# Designing a minibinder for a PqqD family protein

The binder covers a surface that runs from the target's β-strands, across an exposed strand edge, and onto neighbouring helices where nonpolar patches lie among charged side chains. The target is a PqqD family protein from a Candidatus Helarchaeota archaeon, possibly one domain of it. Every structure and binding outcome here is computed, not measured.

Target sequence: MIIEDYALKPSHLGEKVGLNAAERTIFLKNEDGNVSEVLPLVYILWRKANGVNSLEDIIEYTIQRTQKKRDFVVKIVTDVFSNLKENKLIDI

Starting binder, 92 residues: GESSEETLKKQKEIIEAVKSGKIDPKKDRVYYIKYYDKAAKEFRNNKEFYEAQREIFREFAKVFGIKPLFVNGEDFDPEEIKEMFEEVEEDD

Modelled complex:
């Protein structure tokens, strides 16, 4: 899936159900009861998808905080949201 | 309280119980995720516990059908990611 409309305002689905402190990962359960283990940046982006922040807002936030180039951040953010959608963890 | 070594033993017994059919991983997955998370919080200052639980958790995730969703986690400054994670946790 290619995400091209950065004015979209995604909303996360599901809930955080735990952590793996040893690996610094987070468990997210979707509404079907399936559980995914995610890295911290994936969790951060999932949390930023609050129905108010646009994709552009989230990309700019990520650029500002990580100091990475826009093209790199766009690829990461769109890949993360595509994977979250595939796993029913985001409404976009 | 229970020692870290007794906790690790119980964590291993849970995995064996799934393998032997005594625990249905689909029905109890969230409960055991929270059990492992509580243990990680309780023993957060115990390096030996963290290292042992890391190995046990790889098998836990496998037998409980937890799907990894990893995207380029190593390309970012871990201290900045930690601060971002803590900030989104505080927004609850």
């Amino acid at each position: 899936m290619i995400i091209e409309d950065y004015a979209l305002k995604p909303s996360h689905l599901g809930e955080k159900v735990g952590l793996n402190a040893a690996e610094r990962t987070i468990f997210l359960k979707n509404e079907d009861g399936n559980v995914s283990e995610v890295l911290p940046l994936v969790y951060i982006l999932w949390r930023k998808a609050n129905g108010v922040n646009s994709l552009e807002d989230i990309i700019e936030y990520t650029i500002q905080r990580t100091q990475k180039k826009r093209d790199f951040v766009v690829k990461i953010v769109t890949d993360v949201f595509s994977n979250l959608k595939e796993n029913k963890l985001i409404d976009i | 309280g229970e020692s870290s070594e007794e906790t690790l033993k119980k964590q291993k017994e849970i995995i064996e119980a799934v393998k032997s059919g005594k625990i249905d991983p689909k029905k109890d997955r969230v409960y055991y995720i929270k059990y492992y998370d509580k243990a990680a919080k309780e023993f957060r200052n115990n390096k030996e516990f963290y290292e042992a639980q890391r190995e046990i958790f790889r098998e836990f995730a496998k037998v409980f059908g937890i799907k990894p969703l990893f995207v380029n986690g190593e390309d970012f400054d871990p201290e900045e990611i930690k601060e971002m994670f803590e900030e989104v946790e505080e927004d609850d």

A short binder strand pairs with target Val35 and Glu37. The binder's second and third helices cover the region around target Phe27, while its fourth lies against target Tyr43 and Ile44. Each step makes several replacements in the baseline, the best design so far.

## The fourth helix and surrounding contacts

What happens when binder Phe76 goes to Asp, Phe85 to Trp and Val88 to Asp? Computed binding holds about level, and the baseline stays. Asp76 trades broad packing for a backbone hydrogen bond to target Arg65, and Asp88 leaves target Tyr43, Ile44 and Arg47. Trp85 reaches target Leu19, Arg24 and Pro40, which may offset those losses.

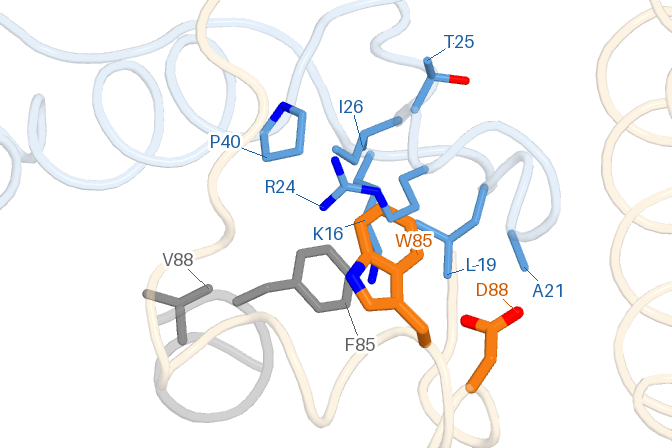
Binder Phe85 to Trp and Val88 to Asp near target Leu19, Ile26 and Pro40, with old side chains in gray overlaid on the new pose, new ones in orange and target residues in blue. Only one of the repeated predictions is pictured each time, with dashes for its possible hydrogen bonds; the description keeps to bonds found in a majority of the models.

How does the binder fare with Ala40 to Glu, Phe57 to Gly and Phe85 to Lys? It is less likely to bind, by the model, and is set aside. Glu40 gains a hydrogen bond to the backbone of target Ala21, but Gly57 gives up target Asn20 and Phe27. Lys85 brings positive charge close to target Lys16, a plausible further cost.

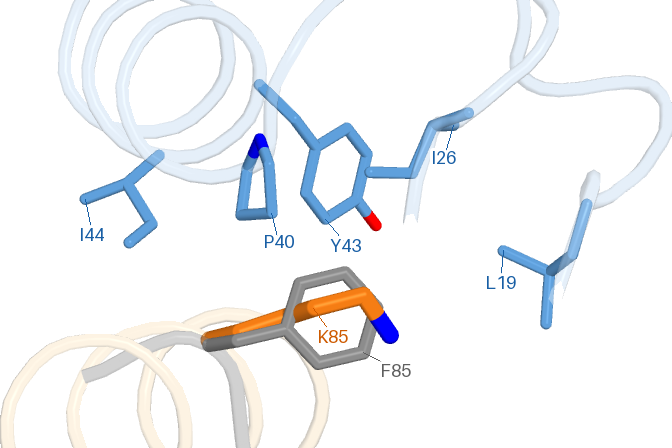
Binder Phe85 to Lys beside target Ile26, Tyr43 and Ile44.

What about binder Ile66 to Val and Val71 to Pro? The pair is predicted to destabilize the complex greatly and is dropped. In the baseline, Ile66 rests on target Phe27, Val35 and Glu37, while Val71 only grazes the target. The variant has no reliable placement, so lost packing or a loop strained by proline remains conjecture.

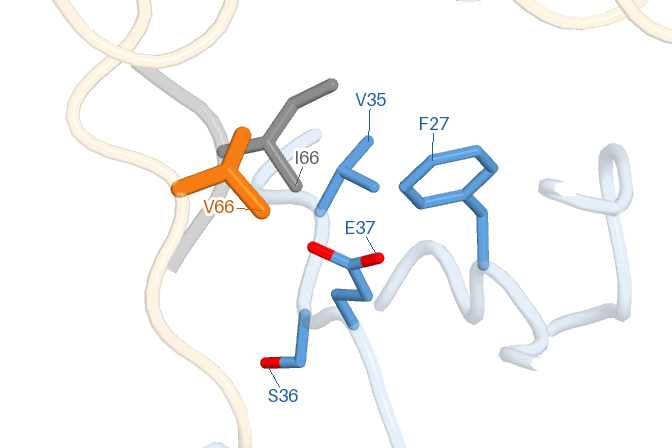
Binder Ile66 to Val with target Phe27, Val35 and Glu37.

What follows from binder Phe57 to Asp and Asp75 to Arg? Expected affinity is about the same, leaving the baseline in place. Asp57 loses target Phe27 and approaches the like-charged Glu23, but a hydrogen bond to target Asn20 may compensate. Arg75 still touches target Phe72, without the backbone bond to Lys68.

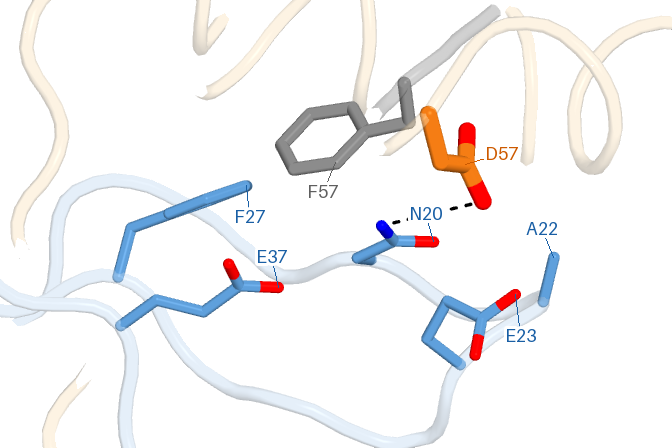
Binder Phe57 to Asp near target Asn20, Glu23 and Phe27.

What do binder Ile81 to Phe and Met84 to Trp do? They leave predicted stability roughly unchanged and are not kept. Position 81 shifts from target Pro40 and Leu41 to Leu39. Trp84 retains target Ile44 and Thr66, exchanging Tyr61 and Arg65 for Leu41. The larger rings seem to redistribute packing without improving it.

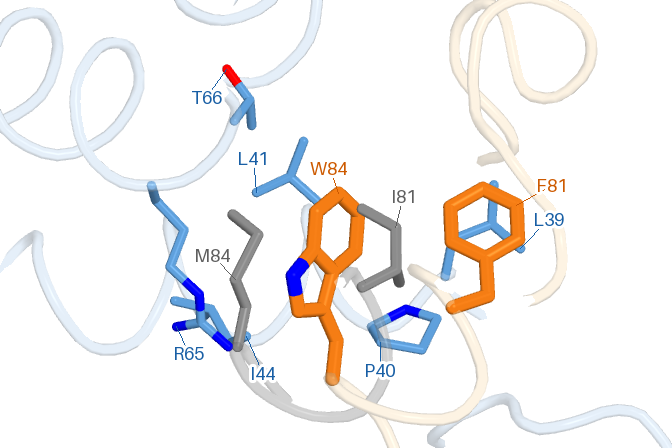
Binder Met84 to Trp and Ile81 to Phe near target Leu39, Leu41 and Ile44, with the old binder overlaid on the new pose.

Suppose binder Asp37 goes to Phe, Gly65 to Met and Phe70 to Trp? Computed binding goes down sharply, so the baseline stands. Beforehand, Asp37 touches target Leu19, Gly65 skims Val35, and Phe70 lies along Glu37 to Leu39. Added bulk could crowd these sites, but the new arrangement is too uncertain to tell.

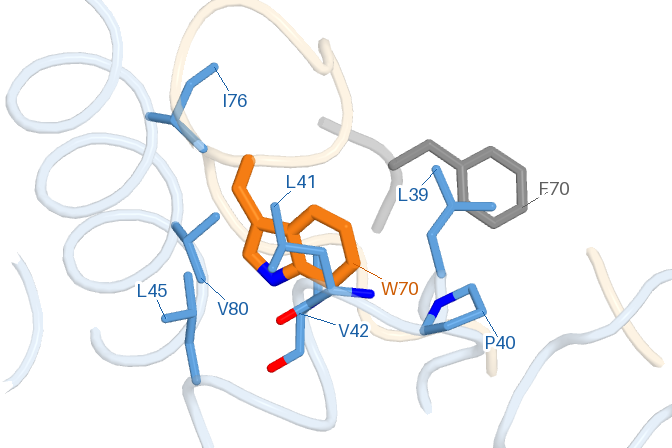
Binder Phe70 to Trp, overlaid on the earlier pose, near target Leu39, Val42 and Ile76.

Where do binder Phe57 to Leu, Met84 to Leu and Val88 to Asp lead? They are expected to reduce affinity and are discarded. Leu57 loses target Phe27, and Leu84 loses target Tyr61 and Thr66. Asp88 swaps its packing for a salt bridge to target Arg47, apparently too little to repay the thinner nonpolar contact.

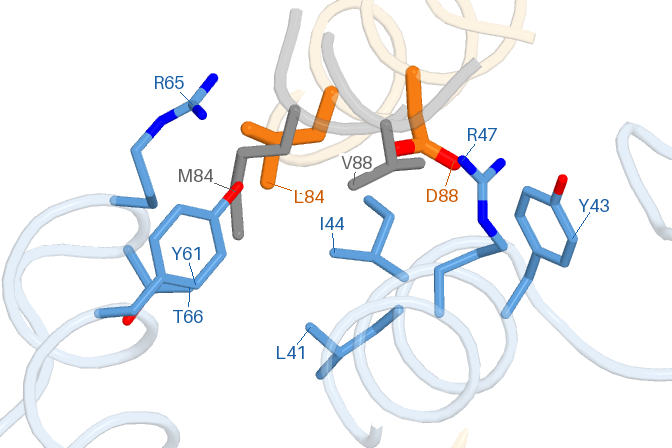
Binder Met84 to Leu and Val88 to Asp near target Ile44, Arg47 and Arg65.

## The third helix and the C-terminal end

What comes of binder Tyr50 to Ile and Asp92 to Asn? Computed binding goes up greatly, and this becomes the baseline. Ile50, in the third helix, touches target Ala22 just as tyrosine does, while the terminal Asn92 gives up a salt bridge to target Arg47. These contacts do not explain the gain.

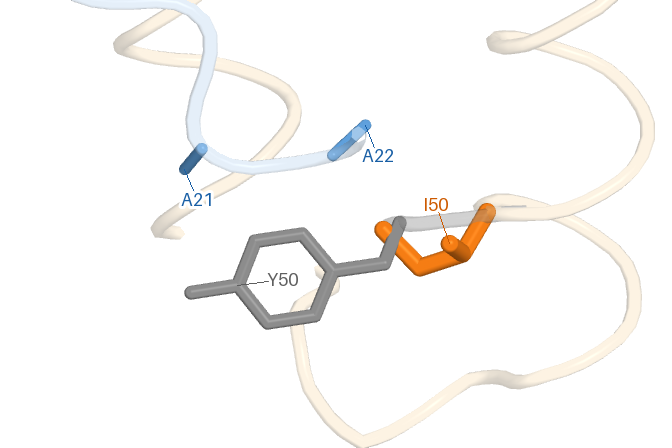
Binder Tyr50 to Ile beside target Ala21 and Ala22.

How about binder Phe85 to Tyr, Val88 to Ala and Glu89 to Lys? This step is predicted to stabilize the complex, and all three carry forward. Position 85 moves from target Ile26, Tyr43 and Ile44 to Ala21, Arg24 and Pro40, and Ala88 now sits against Ile26 and Tyr43. Position 89 loses its salt bridges to target Lys16 and Arg47, but the backbones of Ala88 and Lys89 both hydrogen-bond to Lys16. The fourth helix appears to settle differently.

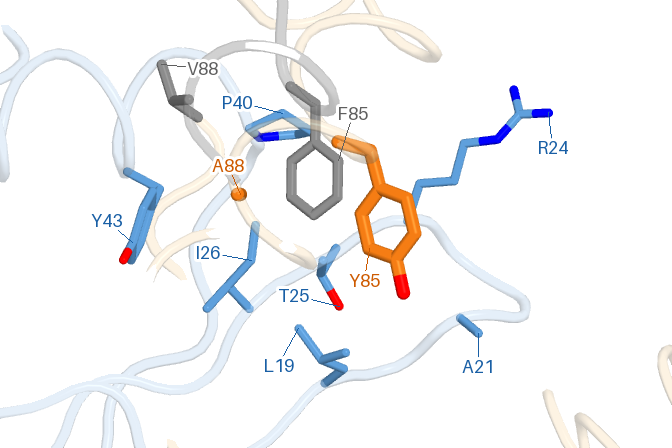
Binder Phe85 to Tyr and Val88 to Ala near target Arg24, Ile26 and Tyr43, with the old binder overlaid on the new pose.

## The paired strand and its neighbours

What if binder Pro68 goes to Asn, Leu69 to Gln and Met84 to Val? Binding is far less likely, by the model, and the baseline remains. Gln69 preserves backbone pairing with target Glu37 but loses Ser36 and Asn87. Val84 keeps only target Pro40, losing Leu41, Ile44 and Arg65. Position 68 hardly touches the target either way, so lost packing at the other two is a likely cause.

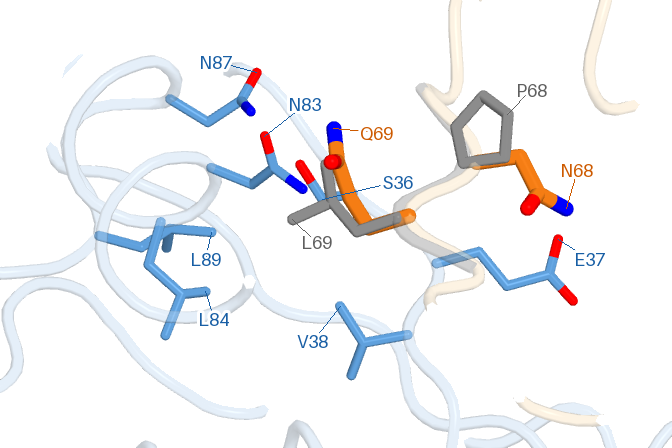
Binder Leu69 to Gln and Pro68 to Asn near target Glu37, Val38 and Asn87.

What results from binder Ile33 to Tyr, Arg54 to Asn and Leu69 to Val? They are expected to reduce affinity severely and are left behind. The original residues supply packing against target Phe27, a salt bridge to Glu23 and contact along the strand edge, respectively. No dependable structure emerges to show which of these suffers.

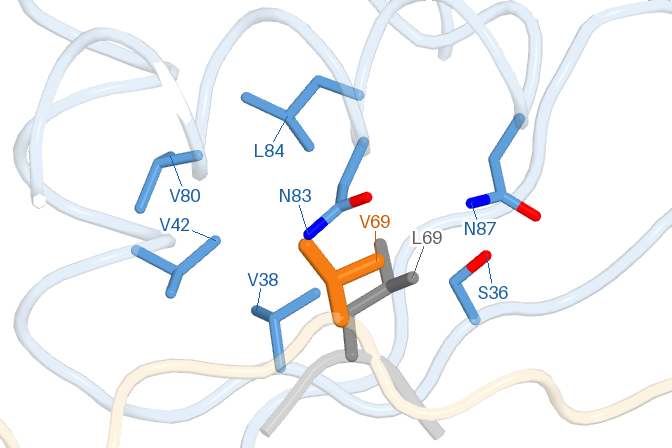
Binder Leu69 to Val with target Ser36, Val38 and Asn87.

How do binder Arg29 to Ile and Arg54 to Lys compare with the baseline? Computed binding drops steeply, and neither is kept. Ile29 still touches target Val35 but cannot hydrogen-bond through its side chain to the backbone of Gly33. Lys54 loses the salt bridge to target Glu23 despite staying positive, suggesting that arginine's reach and shape matter.

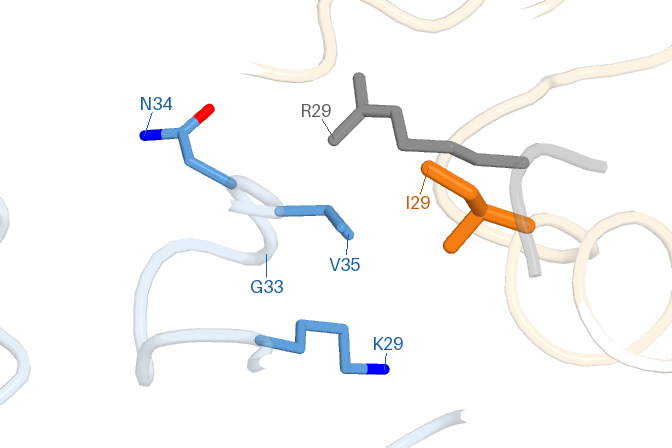
Binder Arg29 to Ile near target Gly33 and Val35.

What is the effect of binder Leu69 to Phe, Phe70 to Trp and Glu83 to Ser? The set is predicted to destabilize the complex strongly and is dropped. Phe69 reaches target Val42, Asn83 and Leu84 but loses backbone pairing with Glu37, which Trp70 also leaves. Position 83 stays peripheral. The larger rings may pry the strands apart.

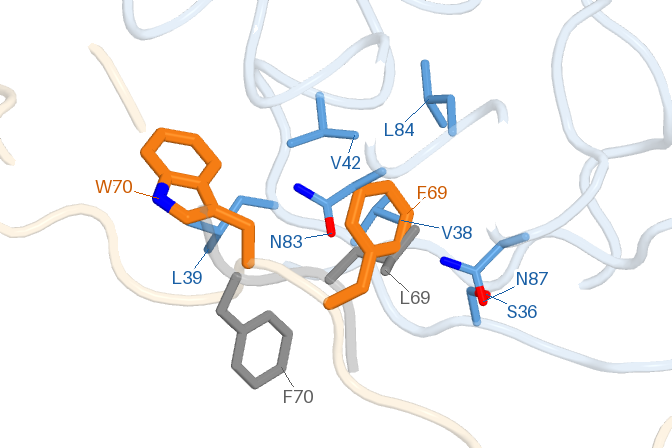
Binder Leu69 to Phe and Phe70 to Trp near target Val38, Leu39 and Val42.

## The flanking helices and the loop after the strand

What happens with binder Ala40 to Ile, Met84 to Leu and Ala88 to Val? Modelled binding goes far down, so the baseline holds. Position 40 remains at the margin, and Leu84 loses target Pro40. Val88 adds target Ile44, but the backbone bonds from binder positions 88 and 89 to target Lys16 disappear, perhaps because the helix shifts.

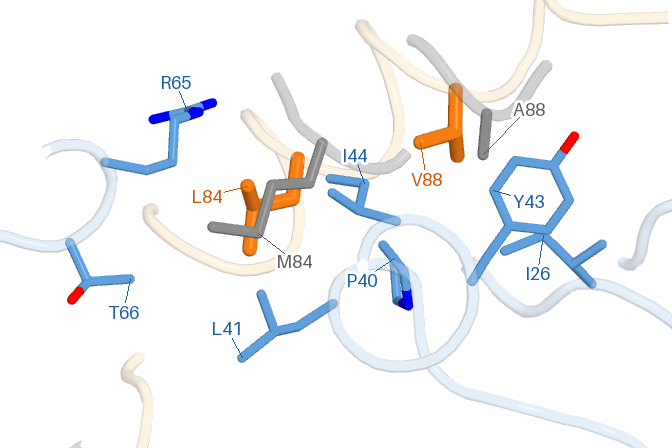
Binder Met84 to Leu and Ala88 to Val near target Pro40, Tyr43 and Ile44.

What about binder Pro25 to Lys, Val30 to Glu and Asn72 to His? They are expected to enhance affinity and join the baseline. Glu30 keeps target Val17 and adds a salt bridge to Lys29. Loop position 72, previously without a lasting contact, now meets target Lys75 and Ile76 and hydrogen-bonds to Asp79. Lys25 finds no steady partner, so the new polar pairings are the likelier explanation.

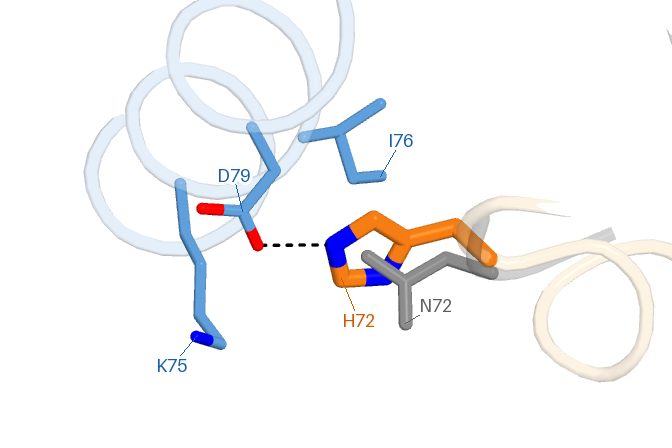
Binder Asn72 to His beside target Lys75, Ile76 and Asp79.

How does the binder respond to His72 to Asn and Ala88 to Val? It is less likely to bind, by the model, and neither replacement stays. Asn72 loses target Lys75 and Asp79. Val88 again adds target Ile44, while binder Lys89 lets go of target Lys16 and Leu19. Either replacement could be responsible.

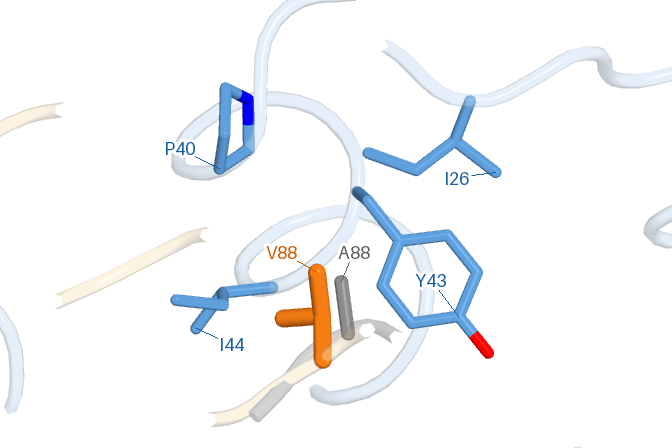
Binder Ala88 to Val near target Ile26, Tyr43 and Ile44.

## The whole interface

The best design carries Pro25 to Lys, Val30 to Glu, Tyr50 to Ile, Asn72 to His, Phe85 to Tyr, Val88 to Ala, Glu89 to Lys and Asp92 to Asn. It is predicted to bind far better than the start, with a confidently modelled interface.

Final sequence: GESSEETLKKQKEIIEAVKSGKIDKKKDREYYIKYYDKAAKEFRNNKEFIEAQREIFREFAKVFGIKPLFVHGEDFDPEEIKEMYEEAKEDN

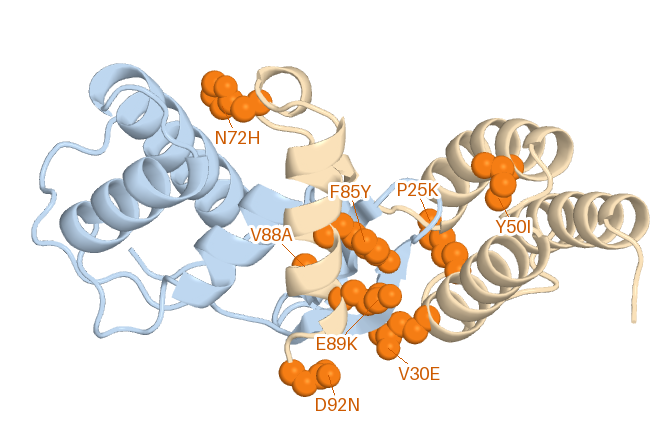
The final complex, with the target pale blue, the binder pale orange and side chains that differ from the start as orange spheres.

What does this target want from a binder? Replacements always come in groups here, so preferences at single positions are inferences. The predictions favor backbone pairing of binder Lys67 and Leu69 with the target's strand edge, supported by the nonpolar side chains of Ile66, Leu69 and Phe70. Around that centre, they favor matched polar partners: binder Arg29 with target Gly33, Glu30 with target Lys29, Arg54 with target Glu23, and His72 with target Asp79.

In the binder's fourth helix, they favor a long nonpolar residue such as methionine at 84, an aromatic at 85 and, alongside Tyr85 and Lys89, a small alanine at 88. Ile50 with Asn92 is strongly favored for unclear reasons, while positions 57 and 76 accept aspartate in some combinations. The predictions disfavor combinations that resize the nonpolar residues at the paired strand, replace Arg54, put leucine or valine at 84, or place lysine at 85 near target Lys16.